The starting design is a 124-residue nanobody set against a YopX domain-containing protein from Coprococcus.

Target sequence: MREILFKAKRESNRKWVEGYYYKENFLTGKSVQHFIRGKDDTDYVVCGETVSQYTGFQDRSDNPIFENDILSVETTSDNGVEKREYIVYFGKSGQWYTVSNDADRDNVLLSTLLHKRAIFLKVTGNTFDEAEKMAHEWLMNFSDKHKLYSAK

Starting nanobody, numbered sequentially rather than by an antibody scheme: QVQLQESGGGLVQAGGSLRLSCTVSGRTFSISTLGWFRQAAGKGREFVAAMRWFDGKTYHTDSVKGRFTISKDSAKNTMYLQMNSLKPEDTAVYYCAHGEHPGFIYDPGFYANWGQGTQVTVSS

Modelled complex:
């Protein structure tokens, strides 16, 4: 039986937690809270936008591949080693797809990508982690600018 | 390096329509999400709508759903915001924003690149 699994970022510390996803309506209002029940039987409050489904596929190191994960793929060609990054997403057709940020490439089924002759194929990141990294870089630039201004 | 240019703002009477454009220059397919935000006088930037470029998935805030439609022209590298049934409370500076891999669609703090903004004024 294929494992049914989710991951999401905890609201408290922005760290990933894996487990069973559920949501609850809070009171009779319109607020919704999102939860992951971990393997430790703890219910974690999570950021609903980050809720990511396990695809049922693994990379070549047996790491589970989740929705919004970044796959790094290295292949050999006539021009040497070619490196590409792919984002995993759920397509309108009901299948798992990948998209590269290469202008000349269409989307590719995740299953097709995993069967490529590659010397490296591994989960190396996630789009939510990249978004937080970009936001952190803006904060550091802002803080440095304020420090320089304040000292002068 | 991604640069954004908005156009199409202006003055319009309540009930009228405008179409905003956001033209993107820089790396093709480096754009994962393009969003529209607006800022009324004395307020913070508010999410309006966004599109995930590679699959066309769209997002709208509740107050504009059914009135505003986001679309794209991939050949021109341009995103559009069609605004119908405009109300005086839609008056704001409208900004186009870009996030390479934005995990947080609704939060302006997760968009790295911004246009200069275009004024939309809706008179009663």

The nanobody's CDR3 lies along the target's helices, from Glu49 and Thr50 to the stretch between Phe128 and Ala135. CDR2 rests on the target's strand residues Tyr89 and Val99, and CDR1 touches it near Asn101. All structures and binding changes here are computed, not measured. Each step makes one swap in the template, the best design so far.

Problem: The binder's Phe104, in CDR3, packs against the target's Arg14, Glu49, Thr50, Phe128 and Glu132. Classify the predicted effect of F104Y on binding as increased, decreased or unchanged.

Solution: Increased, and the template takes the swap. Tyr104 leaves Arg14 and Glu49, adds Ala131 and hydrogen-bonds to Glu132. Its hydroxyl probably gives that acid a partner while the ring preserves packing.

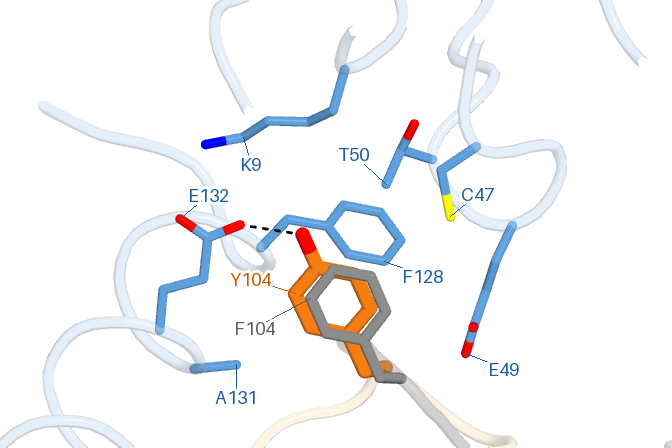
F104Y near the target's Thr50, Phe128 and Glu132, with the old side chain gray, the new one orange and target residues blue. Throughout, dashed lines are the polar contacts of just the one model drawn; the discussion ignores those that don't recur across predictions.

Problem: The binder's Tyr104 now sits against the target's Thr50, Phe128, Ala131 and Glu132. Summarise the predicted binding consequence of Y104D.

Solution: Greatly reduced binding, so Tyr104 stays. The variant cannot be placed with confidence. Aspartate probably suffers both from losing the ring and from bringing negative charge near Glu49 and Glu132.

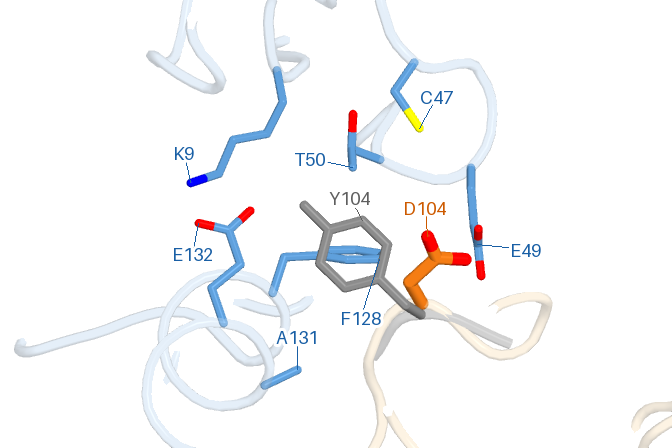
Y104D laid onto the template's pose, near the target's Glu49, Phe128 and Glu132.

Problem: In CDR1, the binder's Ile31 touches the target's Ile87 and Asn101. Would I31F make the binder better?

Solution: Probably, yes, and Phe31 joins the template. It also reaches Val99 and Ser100 and makes a backbone hydrogen bond to Asn101, so a longer side chain seems to cover this patch better. Elsewhere, the binder's Pro102 gains contact with Ile87, while its Asp55 loses a backbone bond to the target's Lys92.

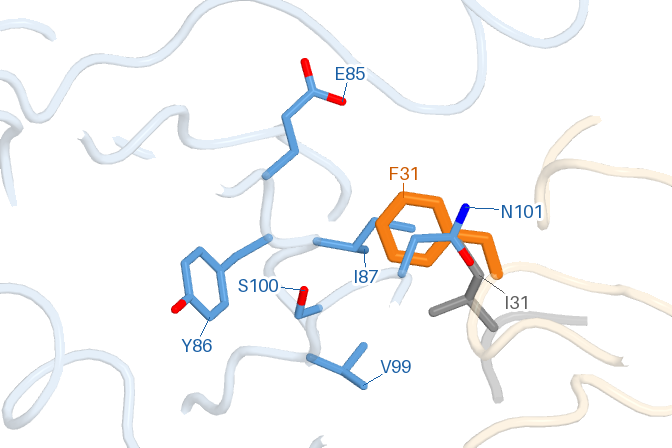
I31F among the target's Ile87, Val99, Ser100 and Asn101.

Problem: The binder's His101, in CDR3, lies on the target's helical Glu130, Ala131 and Met134. Is modelled binding increased, decreased or unchanged by H101I?

Solution: Increased, so the swap is carried forward. Ile101 keeps those neighbours and adds Thr127, with which the binder's Pro102 trades packing for a backbone hydrogen bond. A branched hydrocarbon likely suits the alanine and methionine better than a polar ring does.

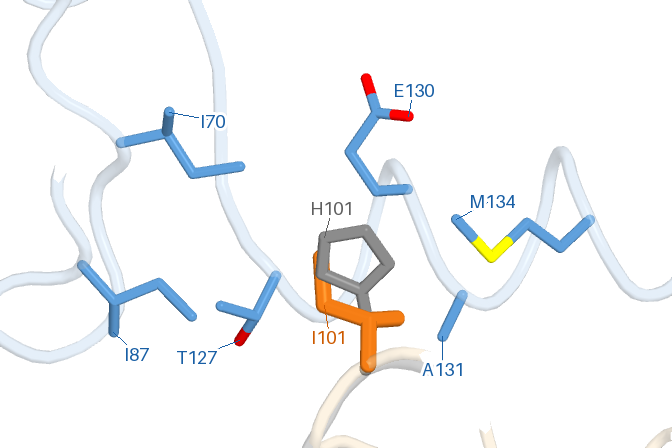
H101I beside the target's Thr127, Glu130, Ala131 and Met134.

Problem: The binder's Phe29, in CDR1, leans on the target's loop residue Asn101. Sum up the expected effect of F29Y on binding.

Solution: Essentially unaltered binding, and the template stands. Tyr29 makes the same contact, and its hydroxyl apparently finds no partner.

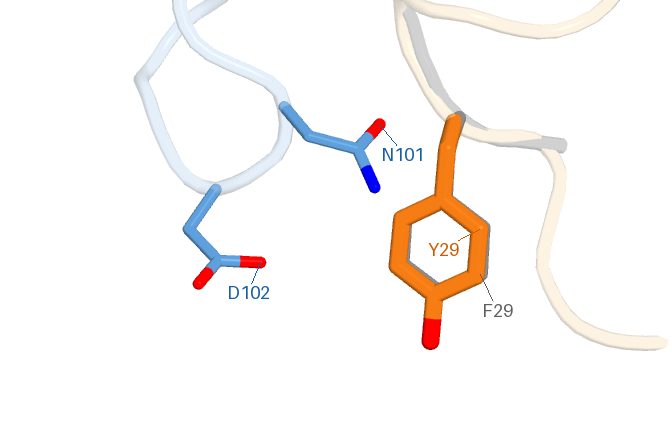
F29Y near the target's Asn101 and Asp102.

Problem: The binder's Thr33, in CDR1, has no consistent contact with the target. Would T33A improve the design?

Solution: Probably not; it looks unchanged, and Thr33 stays. Alanine is also out of contact, which may be why it matters little. The binder's Phe54 gains the target's Ile87, and its Pro102 loses the bond to Thr127.

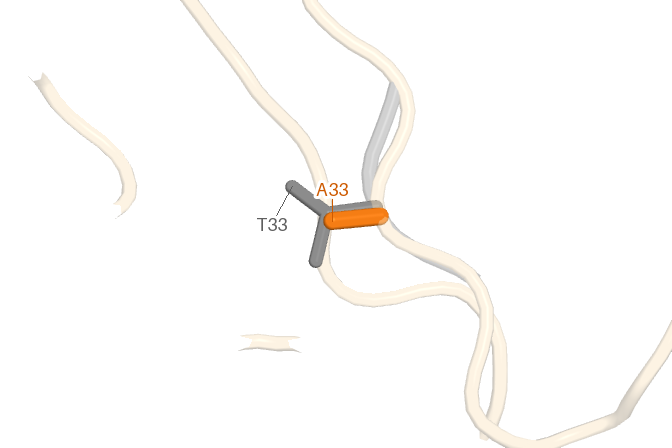
T33A, with no target residue close enough to draw.

Problem: The binder's Ile105, in CDR3, hydrogen-bonds through its backbone to the target's Glu49. Classify the predicted effect of I105V on binding.

Solution: About unchanged, so the template keeps Ile105. Valine only grazes Glu49, and the binder's Glu100 comes off the target's Met134. Neither lost contact appears decisive.

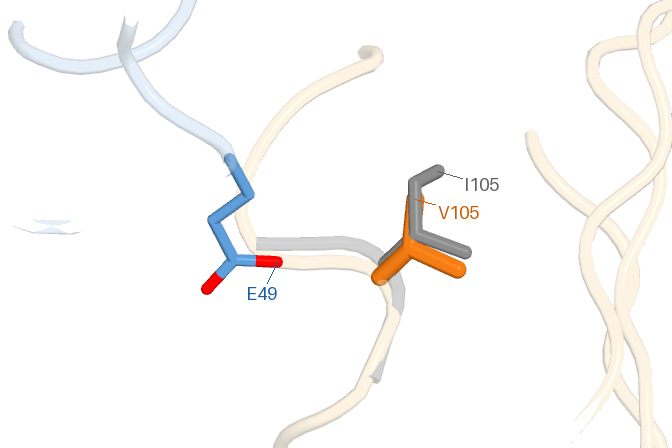
I105V beside the target's Glu49.

Problem: The binder's Pro102, in CDR3, rests on the target's Ile87 and makes a backbone hydrogen bond to Thr127. Summarise the modelled binding consequence of P102L.

Solution: Reduced binding, and the swap is dropped. Leucine keeps both interactions and also packs against Thr127, though the binder's Glu100 leaves the target's Met134. These contacts hardly explain the decline; proline's rigidity may help shape the loop.

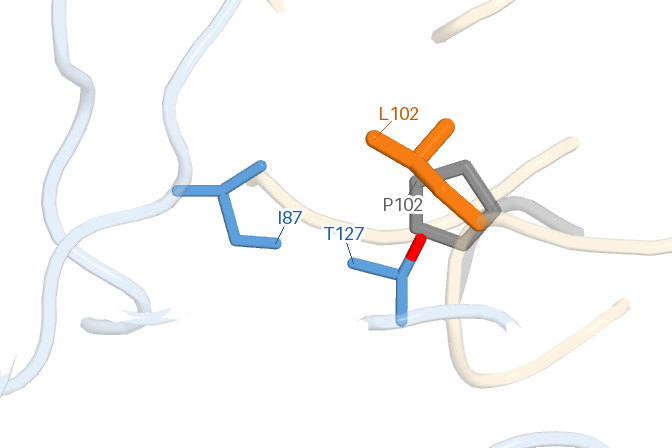
P102L near the target's Ile87 and Thr127.

Problem: Take the binder's Pro102 again, with its contacts to the target's Ile87 and Thr127. Would P102S help?

Solution: Probably not; it looks worse, and proline remains. Serine holds the Thr127 bond but loses Ile87, and the binder's Ser30 and Phe31 lose their backbone bonds to the target's Asn101. Declines with both a greasy and a polar replacement suggest that proline's backbone constraint matters.

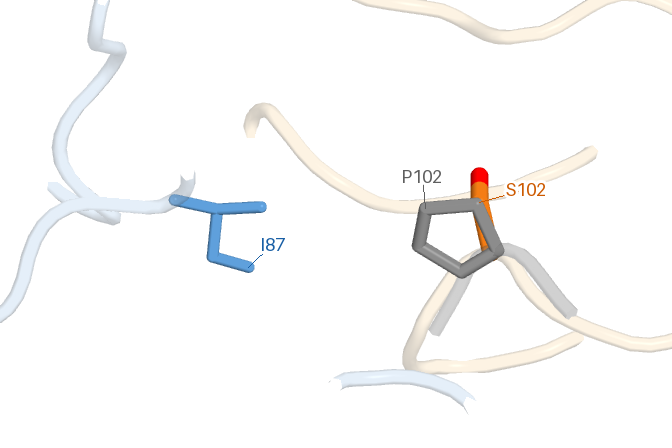
P102S near the target's Ile87.

Problem: The binder's Phe54, in CDR2, covers the target's Tyr89 and Val99. Is predicted binding increased, decreased or unchanged by F54S?

Solution: Sharply decreased, so the template is kept. Ser54 makes no lasting contact, and CDR1 loses hydrogen bonds to the target's Ser100 and Asn101. The ring probably acts as a hydrophobic anchor that also steadies the neighbouring loop.

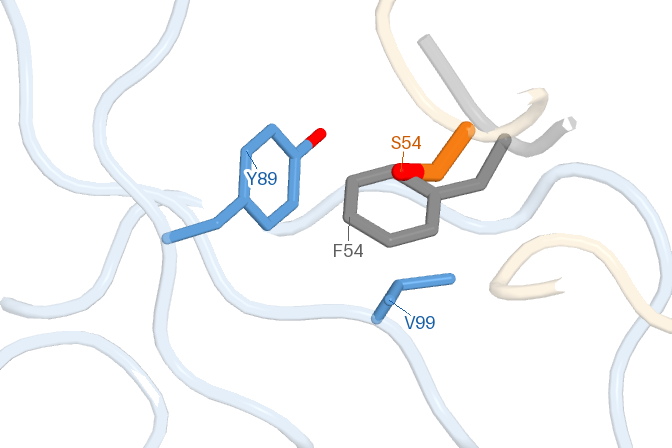
F54S beside the target's Tyr89 and Val99.

Problem: Return to the binder's Phe29, which touches the target's Asn101. Summarise the expected binding consequence of F29G.

Solution: Binding is about the same, and Phe29 stays. Glycine gives up the contact at no evident cost. Together with the tyrosine result, this suggests the side chain contributes little.

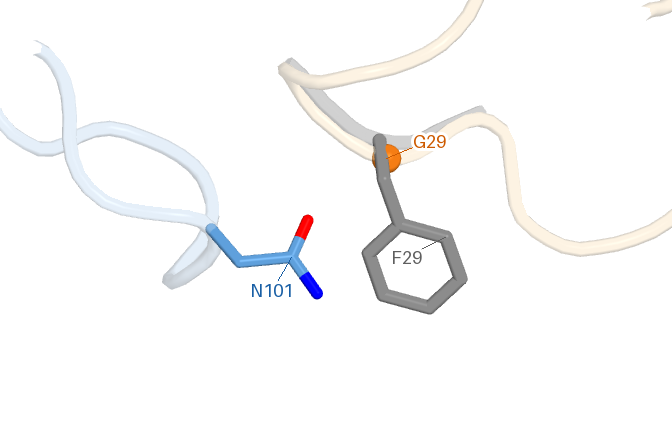
F29G near the target's Asn101.

Problem: The binder's Asp55, in CDR2, sits against the target's Tyr89. Would D55W make the binder better?

Solution: Probably not; it looks far worse and is set aside. No reliable pose emerges, so there are no contacts to read. Tryptophan may be too bulky here, or aspartate may help shape CDR2.

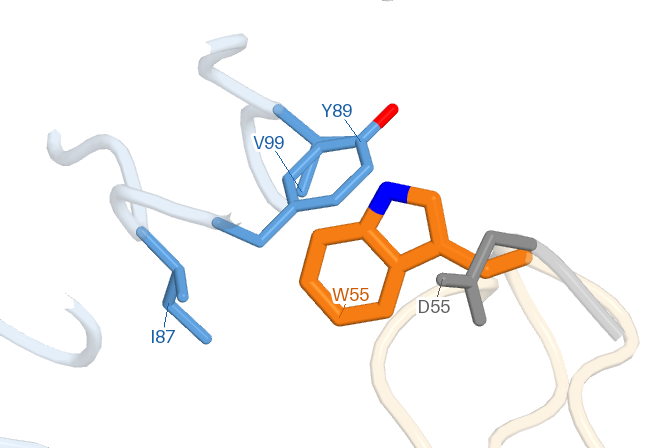
D55W laid onto the template's pose, near the target's Ile87, Tyr89 and Val99.

Problem: Consider again the binder's Phe54, lying on the target's Tyr89 and Val99. Classify the modelled effect of F54G on binding.

Solution: Greatly decreased, so Phe54 is retained. The nanobody shifts: Gly54 makes a backbone hydrogen bond to the target's Lys92, the binder's Phe31 meets Tyr89, and its Ser30 loses bonds to Ser100 and Asn101. As with serine, the missing ring is the likely cause.

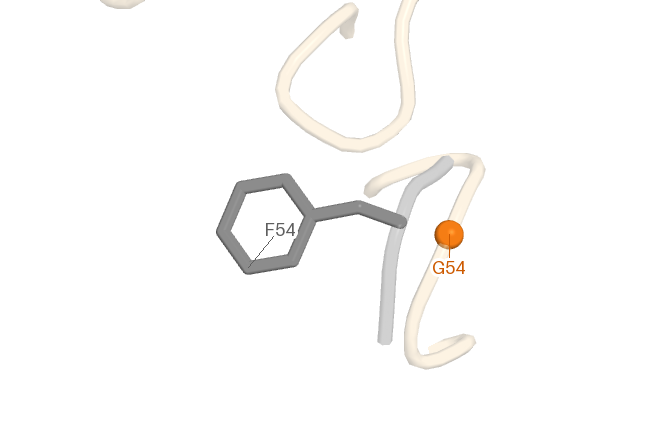
F54G, with the template laid onto the variant's pose and no target residue close enough to draw.

Problem: The binder's Phe31 contacts the target's Ile87, Val99, Ser100 and Asn101. Sum up the predicted effect of F31Q on binding.

Solution: Largely unaltered binding, and the template keeps Phe31. Glutamine touches the same residues and hydrogen-bonds to the target's backbone at Glu85 and Val99, though CDR1 loses its backbone bonds to Asn101. Reach seems to matter more than aromatic character.

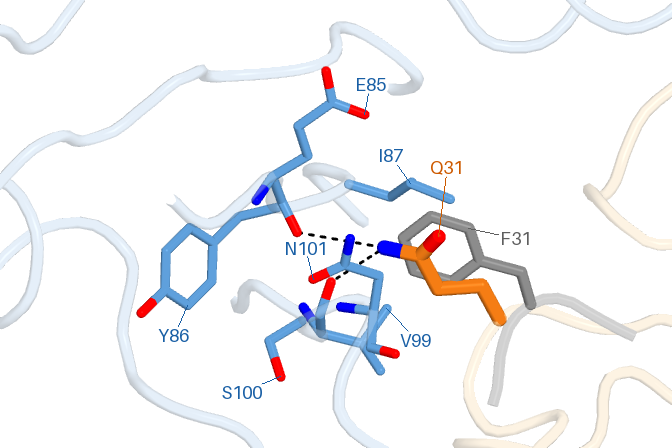
F31Q among the target's Glu85, Ile87, Val99 and Asn101.

Problem: The binder's Asp55 still rests on the target's Tyr89. Would D55R improve the design?

Solution: Probably not; it looks much worse, and Asp55 stays. As with tryptophan, the pose is uncertain. Both replacements add bulk and remove a negative charge, so the two causes cannot be separated.

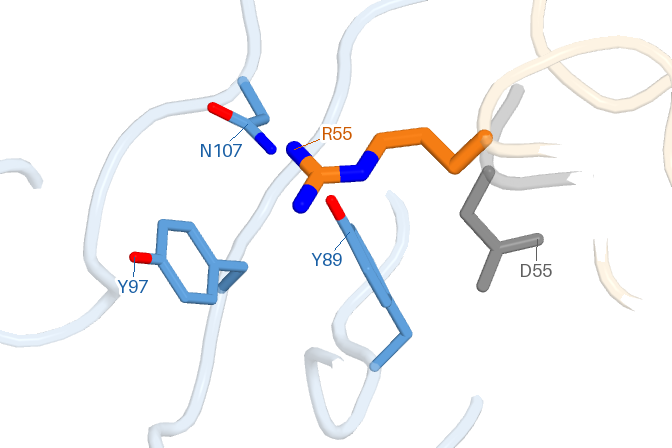
D55R laid onto the template's pose, near the target's Tyr89, Tyr97 and Asn107.

The best design carries F104Y, I31F and H101I. It has a confidently modelled interface and is predicted to bind far better than the start.

Final sequence: QVQLQESGGGLVQAGGSLRLSCTVSGRTFSFSTLGWFRQAAGKGREFVAAMRWFDGKTYHTDSVKGRFTISKDSAKNTMYLQMNSLKPEDTAVYYCAHGEIPGYIYDPGFYANWGQGTQVTVSS

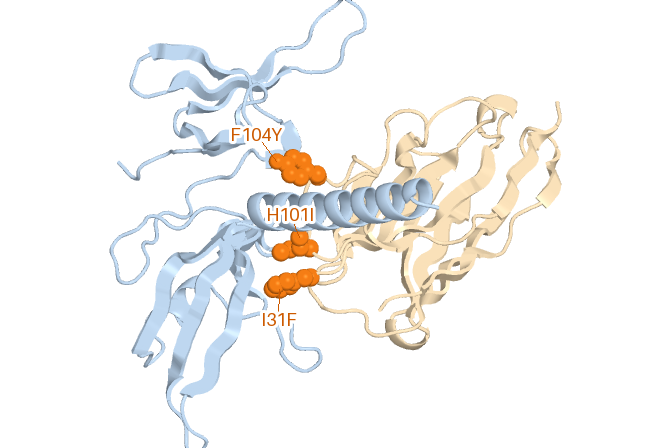
The final complex, with the target pale blue, the binder pale orange and the changed side chains as orange spheres.

The predictions favor a binder that grips both the target's helices and its strands. On the helices, they favor tyrosine at binder position 104, packing against Phe128 and bonding to Glu132, and a branched hydrophobe at 101 against Ala131 and Met134. The binder's Tyr106 and Phe110 also touch the helices but are untested. On the strands, they favor phenylalanine at binder position 54 over Tyr89 and Val99, a far-reaching side chain such as phenylalanine or glutamine at 31, proline at 102 and aspartate at 55.

Binder positions 29, 33 and 105 tolerate the swaps tried. The predictions argue against aspartate at 104, tiny residues at 54, large ones at 55 and replacing the proline at 102.